Q: An arginine sits among the hydrophobic strand residues of this site on a Streptomycetaceae signal peptidase. The target sequence is: MPELSQGTEGTRGTLPFGPAEVSGPSMVPTLYHGDRLLVHWGARVRPGDVVVLRHPFQQDLLVVKRAAERREGGWWVLGDNSYAGGDSTDYGVVPEELVLGRVRFRFRPRKPAQRSPFALVRWALSAVRPVLCDRSASRRLRAR

The starting minibinder is: SRAIRRMKRRMLREMAQARRTMIRLRRGLRRLIRRLEESGADPRIVRAVKRTLRRLERKFPVLDAFMRILRAL

Structure prediction before any mutation:
């Protein structure tokens, strides 16, 4: 199951940011399928950051996970959705060179079918947010 | 690449639509506040609508920064 759409390779000579799109449920409730991301390529990663990485065994596949814990040689990464797999519990420590960037912002497009005034205001208040470091969620996720 | 450029264009279109919708909501909330004040509405209701307007107004700089960075890619 791919976690990200293409758009993760930065263009040389431009800002170290790039667009991406979330596919699948592994970062629910932090990120949902269809969320649009701004990724900071090559950014320094700290425990609790949300990151883009190459899957260790399918290196054409990019995934988004939370960098829960620094381990020797890389990162122990976990999805925020405890019911989804596809993280270090399946494939172990992700080598540092496969962790490509830090997710900085997400934009959630409006669904055209949801037009009530309340839903529209609620959407507008949440449509764009920074994706924040969460060290307490990282601590809870390590027990998995 | 072509896939990256298509994704950027789609994201910018979606964000521009979002911005237009937020502008309309901002105007509507401002008008609602005026009507409520003129009619002598419960001050608690007026304060709640004003809080919503402030939260919405704080979103514009964030959306605009995102769009600016995305255009530069």
């Amino acid at each position: 199951m791919p976690e990200l759409s293409q758009g993760t390779e930065g263009t040389r000579g431009t800002l170290p940011f790039g667009p991406a799109e979330v596919s699948g449920p592994s970062m629910v409730p932090t990120l949902y399928h269809g969320d649009r991301l701004l990724v900071h390529w090559g950014a320094r990663v700290r425990p609790g950051d949300v990151v883009v990485l190459r899957h260790p065994f399918q290196q054409d596949l990019l995934v988004v996970k939370r960098a829960a814990e620094r381990r020797e040689g890389g990162w122990w990464v976990l999805g925020d959705n405890s019911y989804a797999g596809g993280d270090s519990t399946d494939y172990g420590v992700v080598p540092e060179e496969l962790v490509l960037g830090r997710v900085r912002f997400r934009f959630r497009p409006r669904k055209p079918a949801q037009r009530s005034p309340f839903a529209l205001v609620r959407w507008a208040l949440s449509a764009v947010r920074p994706v924040l470091c969460d060290r307490s969620a990282s601590r809870r996720l390590r027990a998995r | 690449s072509r896939a990256i450029r298509r994704m950027k264009r789609r994201m910018l279109r979606e964000m521009a639509q979002a911005r237009r919708t937020m502008i309309r909501l901002r105007r509507g909330l401002r008008r609602l506040i005026r009507r409520l004040e003129e009619s002598g509405a419960d001050p608690r209701i007026v304060r709640a609508v004003k809080r919503t307007l402030r939260r919405l107004e704080r979103k514009f700089p964030v959306l605009d920064a995102f769009m600016r960075i995305l255009r530069a890619l």

How do they meet?

A: The binder's two helices cover those strands and a target helix, with binder Glu14 forming a salt bridge to that arginine, Arg36. The structures are models, so every effect on binding is a prediction. Each variant is compared with the parent sequence, the best so far, which changes only when substitutions are explicitly kept.

Q: What happens when the binder has serine in place of Met7, serine in place of Glu14, lysine in place of Arg55 and glutamate in place of Lys59?

A: Predicted affinity is about the same. The short serines give up most of Met7's packing and the bridge to target Arg36. Glu59 turns a like-charge pairing with target Arg129 into a salt bridge, which may compensate.

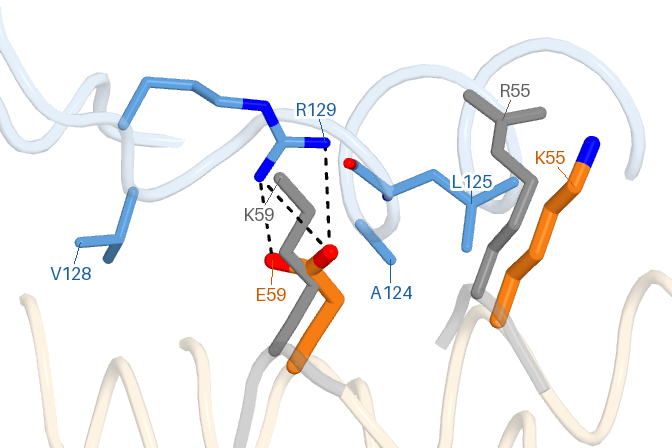
Binder positions 55 and 59, old side chains gray and new lysine and glutamate orange, with target Leu125 and Arg129 blue. The close-ups each come from a single predicted structure, whose polar contacts are dashed; some don't hold up in repeat predictions, and the text doesn't count them.

Q: And arginine in place of Met11, phenylalanine in place of Leu25, leucine in place of Phe66 and glutamine in place of Leu73?

A: Predicted affinity is far lower. All four original side chains make hydrophobic contacts with the target, but this variant cannot be placed reliably, so the cause is unclear.

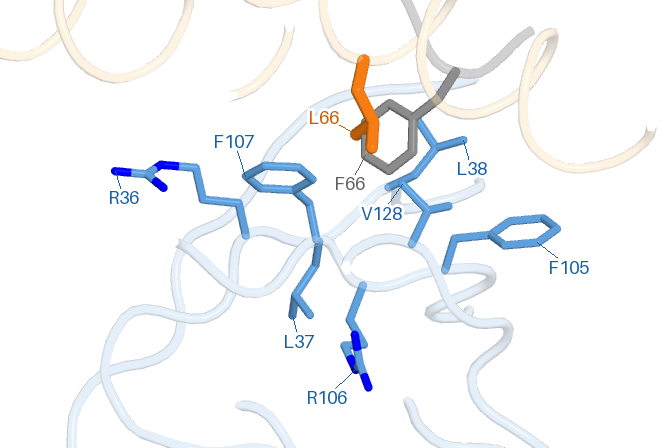
Leucine in place of Phe66, with target Leu38, Phe105 and Phe107.

Q: What about glutamate in place of Ala3, isoleucine in place of Thr21, isoleucine in place of Leu56 and histidine in place of Phe66?

A: There is little change in predicted affinity. His66 keeps a ring against target Leu38 and Phe105 but loses Arg106 and Phe107. Ile21 offers the target helix a more hydrophobic surface, possibly offsetting that.

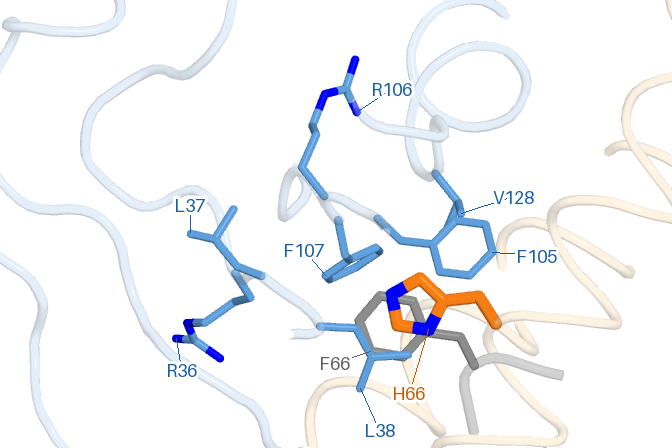
Histidine in place of Phe66, with target Leu38, Phe105 and Val128.

Q: Lysine in place of Arg10, tyrosine in place of Lys59, proline in place of Leu63 and lysine in place of Leu73?

A: These give much lower predicted affinity. Pro63 loses leucine's contacts with target Phe107 and Val128, and may distort its helix. The salt bridge to target Glu21 and the hydrogen bond to target Leu125 also disappear, so blame may be shared.

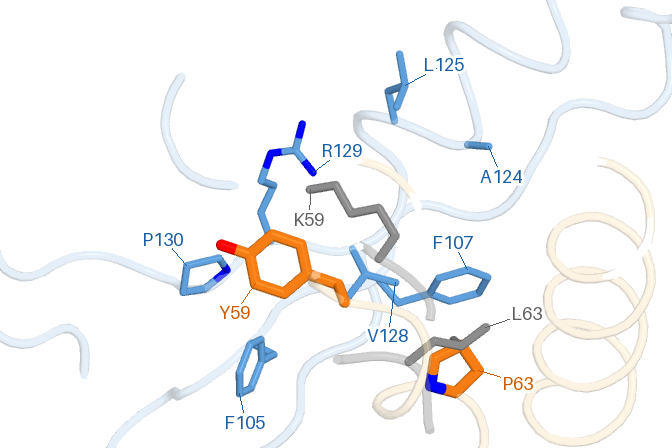
Tyrosine and proline at binder positions 59 and 63, with target Phe107, Val128 and Arg129.

Q: How about leucine in place of Met15, phenylalanine in place of Lys59, leucine in place of Ile69 and phenylalanine in place of Leu73?

A: Predicted affinity is lower. New hydrophobic contacts form, but the binder shifts, Met7 loses some packing, and Phe59 cannot make lysine's hydrogen bond to the target backbone. Extra hydrophobic surface apparently does not ensure a better fit.

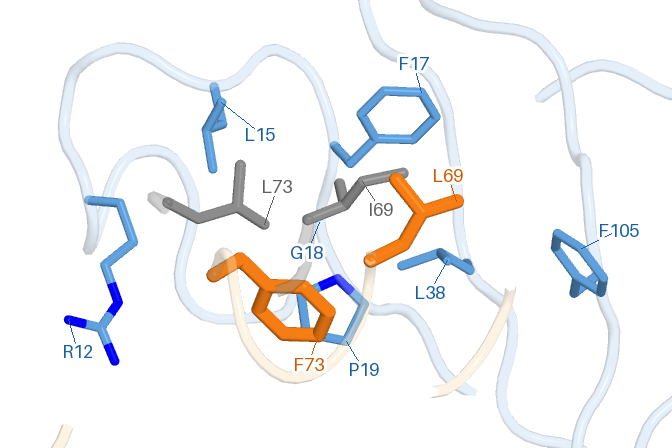
Leucine and phenylalanine at binder positions 69 and 73, with target Phe17, Pro19 and Leu38.

Q: Valine in place of Ile4, histidine in place of Glu14, glutamate in place of Met22 and lysine in place of Leu73?

A: The variant's predicted affinity is far lower. His14 trades the salt bridge with target Arg36 for a hydrogen bond, and Lys73 leaves target Phe17, Gly18 and Pro19. That nonpolar patch may disfavor a charge, though no variant isolates this.

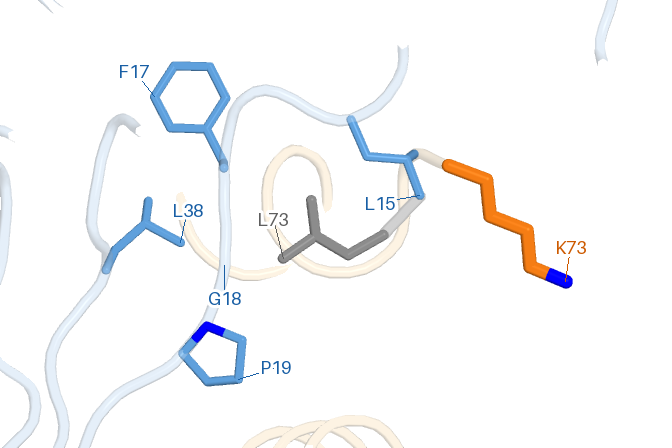
Lysine in place of Leu73, with target Leu15, Phe17 and Pro19.

Q: What of isoleucine in place of Met7, methionine in place of Arg10, aspartate in place of Glu14 and methionine in place of Arg55?

A: Predicted affinity holds roughly steady. Met10 loses the bridge to target Glu21 but removes a positive charge near target Arg36, perhaps an even trade. Asp14 still pairs with that arginine, and Met55 still rests on target Leu125.

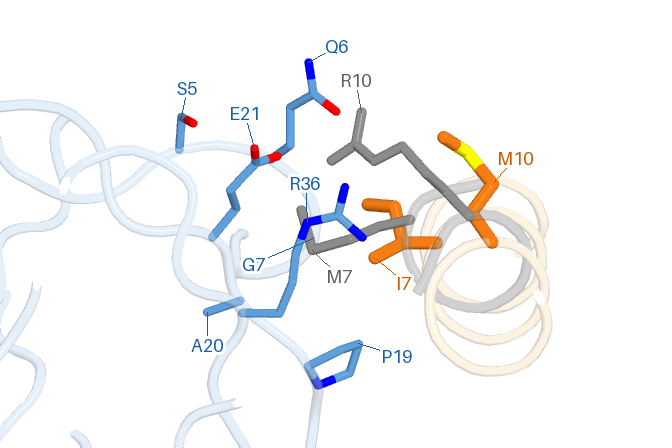
Isoleucine and methionine at binder positions 7 and 10, with target Pro19, Glu21 and Arg36.

Q: Isoleucine in place of Met11, asparagine in place of Glu14, asparagine in place of Met15 and tryptophan in place of Val62?

A: Predicted affinity is much lower, and no dependable arrangement emerges to explain it. The original residues meet target Pro19, Arg36, Phe105 and Phe107, so altered shape and charge there plausibly disrupt the fit.

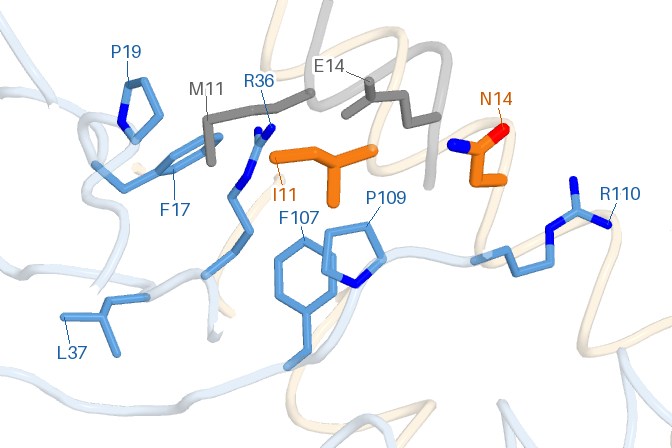
Isoleucine and asparagine at binder positions 11 and 14, with target Pro19, Arg36 and Phe107.

Q: And lysine in place of Ile4?

A: Predicted affinity is far higher, and the substitution is kept. Isoleucine lies against target Gly7 and Glu9, whereas lysine reaches Gly7 and Pro19. Binder Lys59 also gains a hydrogen bond to the backbone of target Val128. A long, flexible chain may suit position 4, although these modest contact changes hardly explain so large a gain.

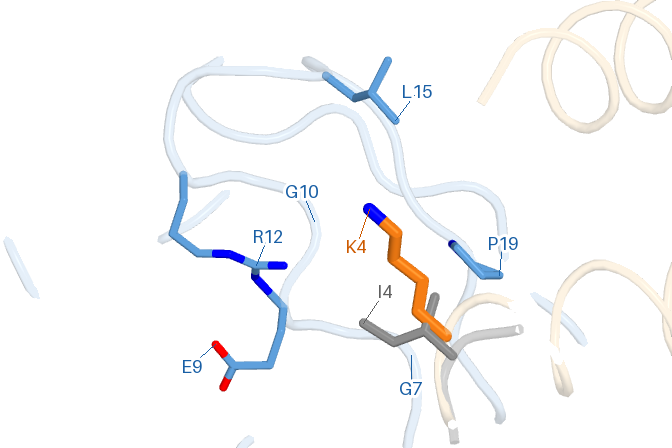
Lysine in place of Ile4, with target Gly7, Glu9 and Pro19.

Q: What about methionine in place of Lys4, alanine in place of Arg58, glutamate in place of Ala65 and serine in place of Leu73?

A: Predicted affinity is higher, so all four are kept in the parent sequence. Glu65 reaches target Phe105, which alanine does not, and Ser73 retains target Phe17. Met4 only grazes the target loop, and position 58 makes no lasting contact either way. No single substitution can take the credit.

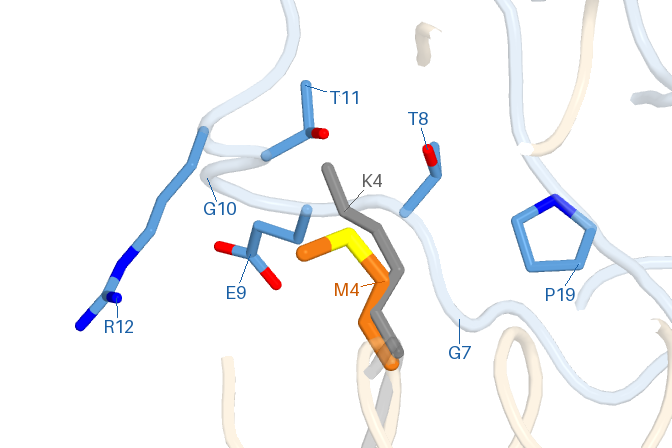
Methionine in place of Lys4, with target Gly7, Glu9 and Pro19.

Q: Phenylalanine in place of Met11?

A: Predicted affinity hardly moves. The ring preserves contact with target Pro19 and Arg36 and adds Ala20, suggesting room for either hydrophobic side chain.

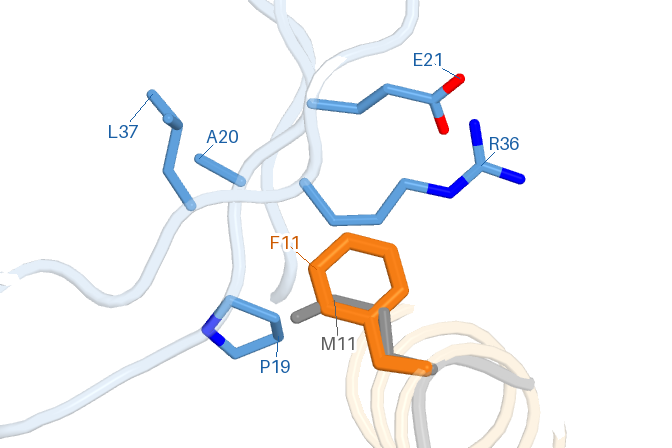
Phenylalanine in place of Met11, with target Pro19, Ala20 and Arg36.

Q: Glutamine in place of Glu14, tryptophan in place of Phe66, isoleucine in place of Ala72 and threonine in place of Ser73?

A: Here predicted affinity is far lower. Neutral Gln14 loses the bridge to target Arg36, which bulky Trp66 now touches. The binder shifts, and its Met7 and Met11 leave target Pro19. Since the Ser14 variant tolerates losing that bridge, crowding by tryptophan may contribute.

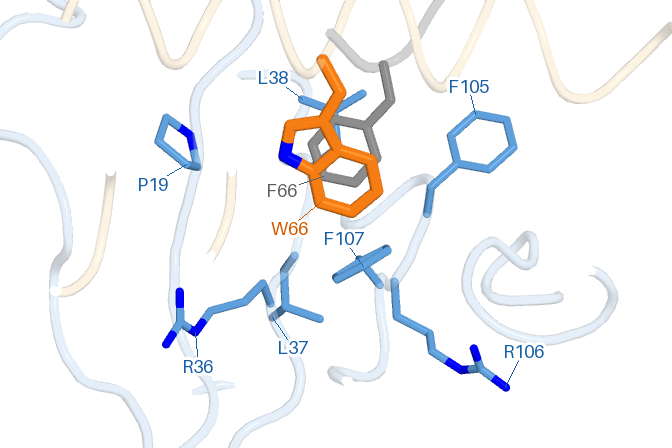
Tryptophan in place of Phe66, with target Arg36, Leu38 and Phe107.

Q: How about leucine in place of Ile45?

A: Predicted affinity is essentially unchanged, consistent with neither side chain making sustained contact with the target.

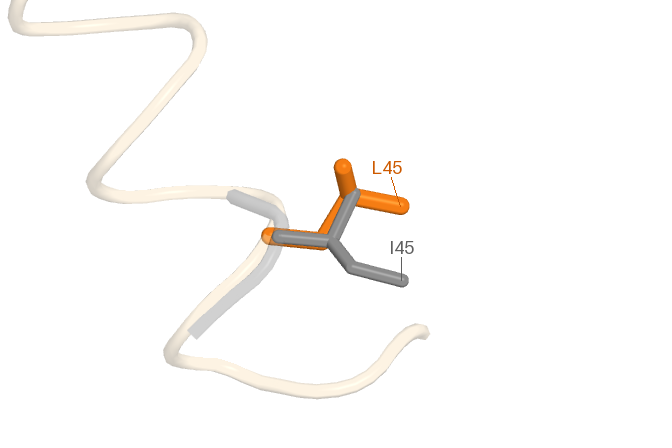
Leucine in place of Ile45, with no target residue near enough to show.

Q: Methionine in place of Leu70?

A: This leaves predicted affinity about level. Both side chains cover target Pro19 and Leu38, so similar size and hydrophobicity seem sufficient.

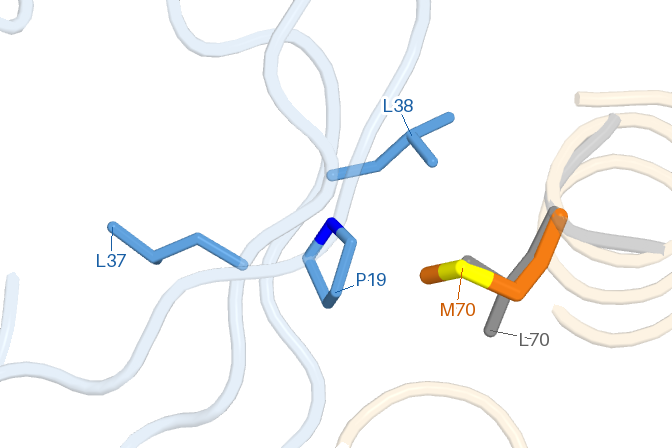
Methionine in place of Leu70, with target Pro19, Leu37 and Leu38.

Q: And methionine in place of Phe66?

A: Predicted affinity stays similar. Methionine loses target Leu37 but keeps Leu38, Phe105, Arg106 and Phe107, which suggests that this position does not require an aromatic ring.

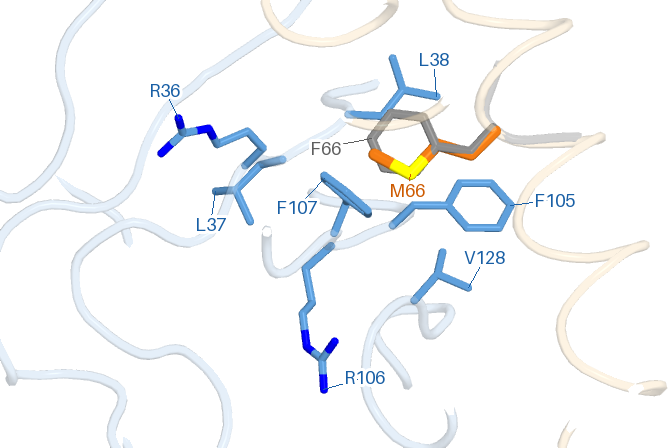
Methionine in place of Phe66, with target Leu38, Phe105 and Phe107.

Q: Alanine in place of Met4?

A: There is no clear change in predicted affinity. Alanine sits against target Gly7 and Thr8, replacing methionine's glancing contacts. Length therefore seems unnecessary here, and the earlier gain may partly reflect removing branched isoleucine.

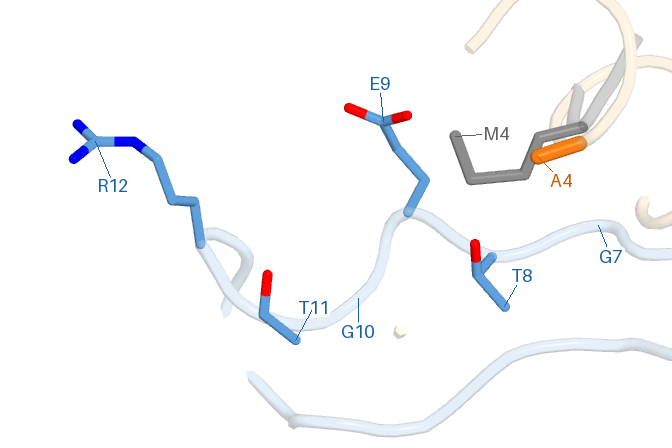
Alanine in place of Met4, with target Gly7, Thr8 and Glu9.

Q: What about leucine in place of Met15?

A: Predicted affinity is much the same. Either side chain lies against target Phe107, apparently supplying equivalent nonpolar surface.

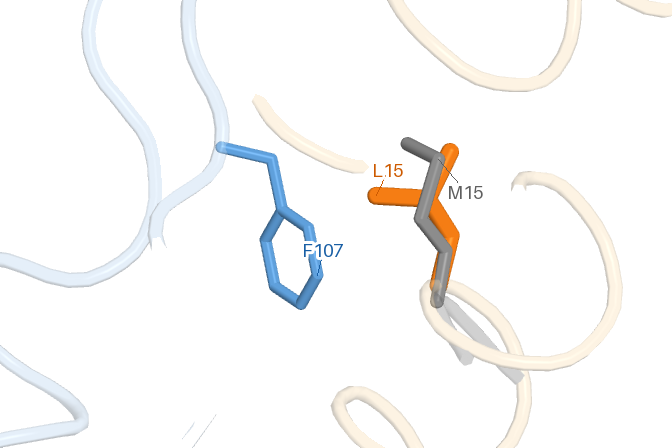
Leucine in place of Met15, with target Phe107.

Q: Which design comes out best overall?

A: It has methionine in place of Ile4, alanine in place of Arg58, glutamate in place of Ala65 and serine in place of Leu73. Its predicted affinity is far higher than the starting design's, and its interface is modeled with confidence. The sequence is: SRAMRRMKRRMLREMAQARRTMIRLRRGLRRLIRRLEESGADPRIVRAVKRTLRRLEAKFPVLDEFMRILRAS

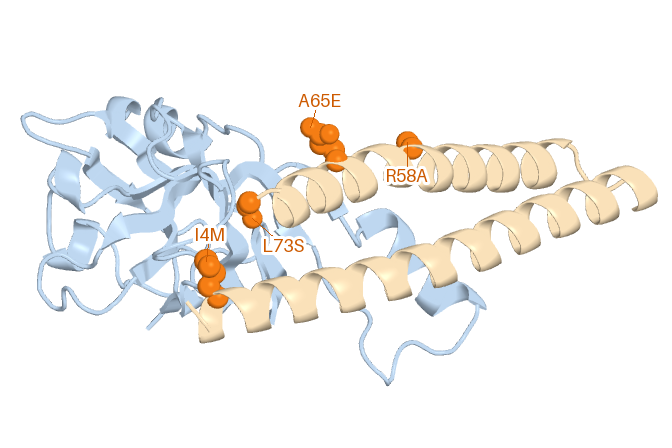
The final complex, target pale blue and binder pale orange, with side chains that differ from the start as orange spheres.

Q: What does this target want from a binder?

A: The predictions favor a hydrophobic face on both helices. Binder Met7, Met11, Met15, Val62, Phe66, Ile69 and Leu70 cover the target strands, while Ala18, Thr21 and Leu25 meet its helix. Phenylalanine at 11, leucine at 15 and methionine at 66 or 70 each serve about equally well. Binder Glu14 pairs with target Arg36, and binder Lys59 hydrogen bonds to the target backbone, though one variant replaces both without clear cost.

At binder position 4, the predictions favor lysine over isoleucine, with methionine or alanine also accommodated, and small serine is acceptable at 73. They argue against proline at 63, tryptophan at 62 or 66, arginine at 11 and lysine at 73, although each of those appears only alongside other substitutions.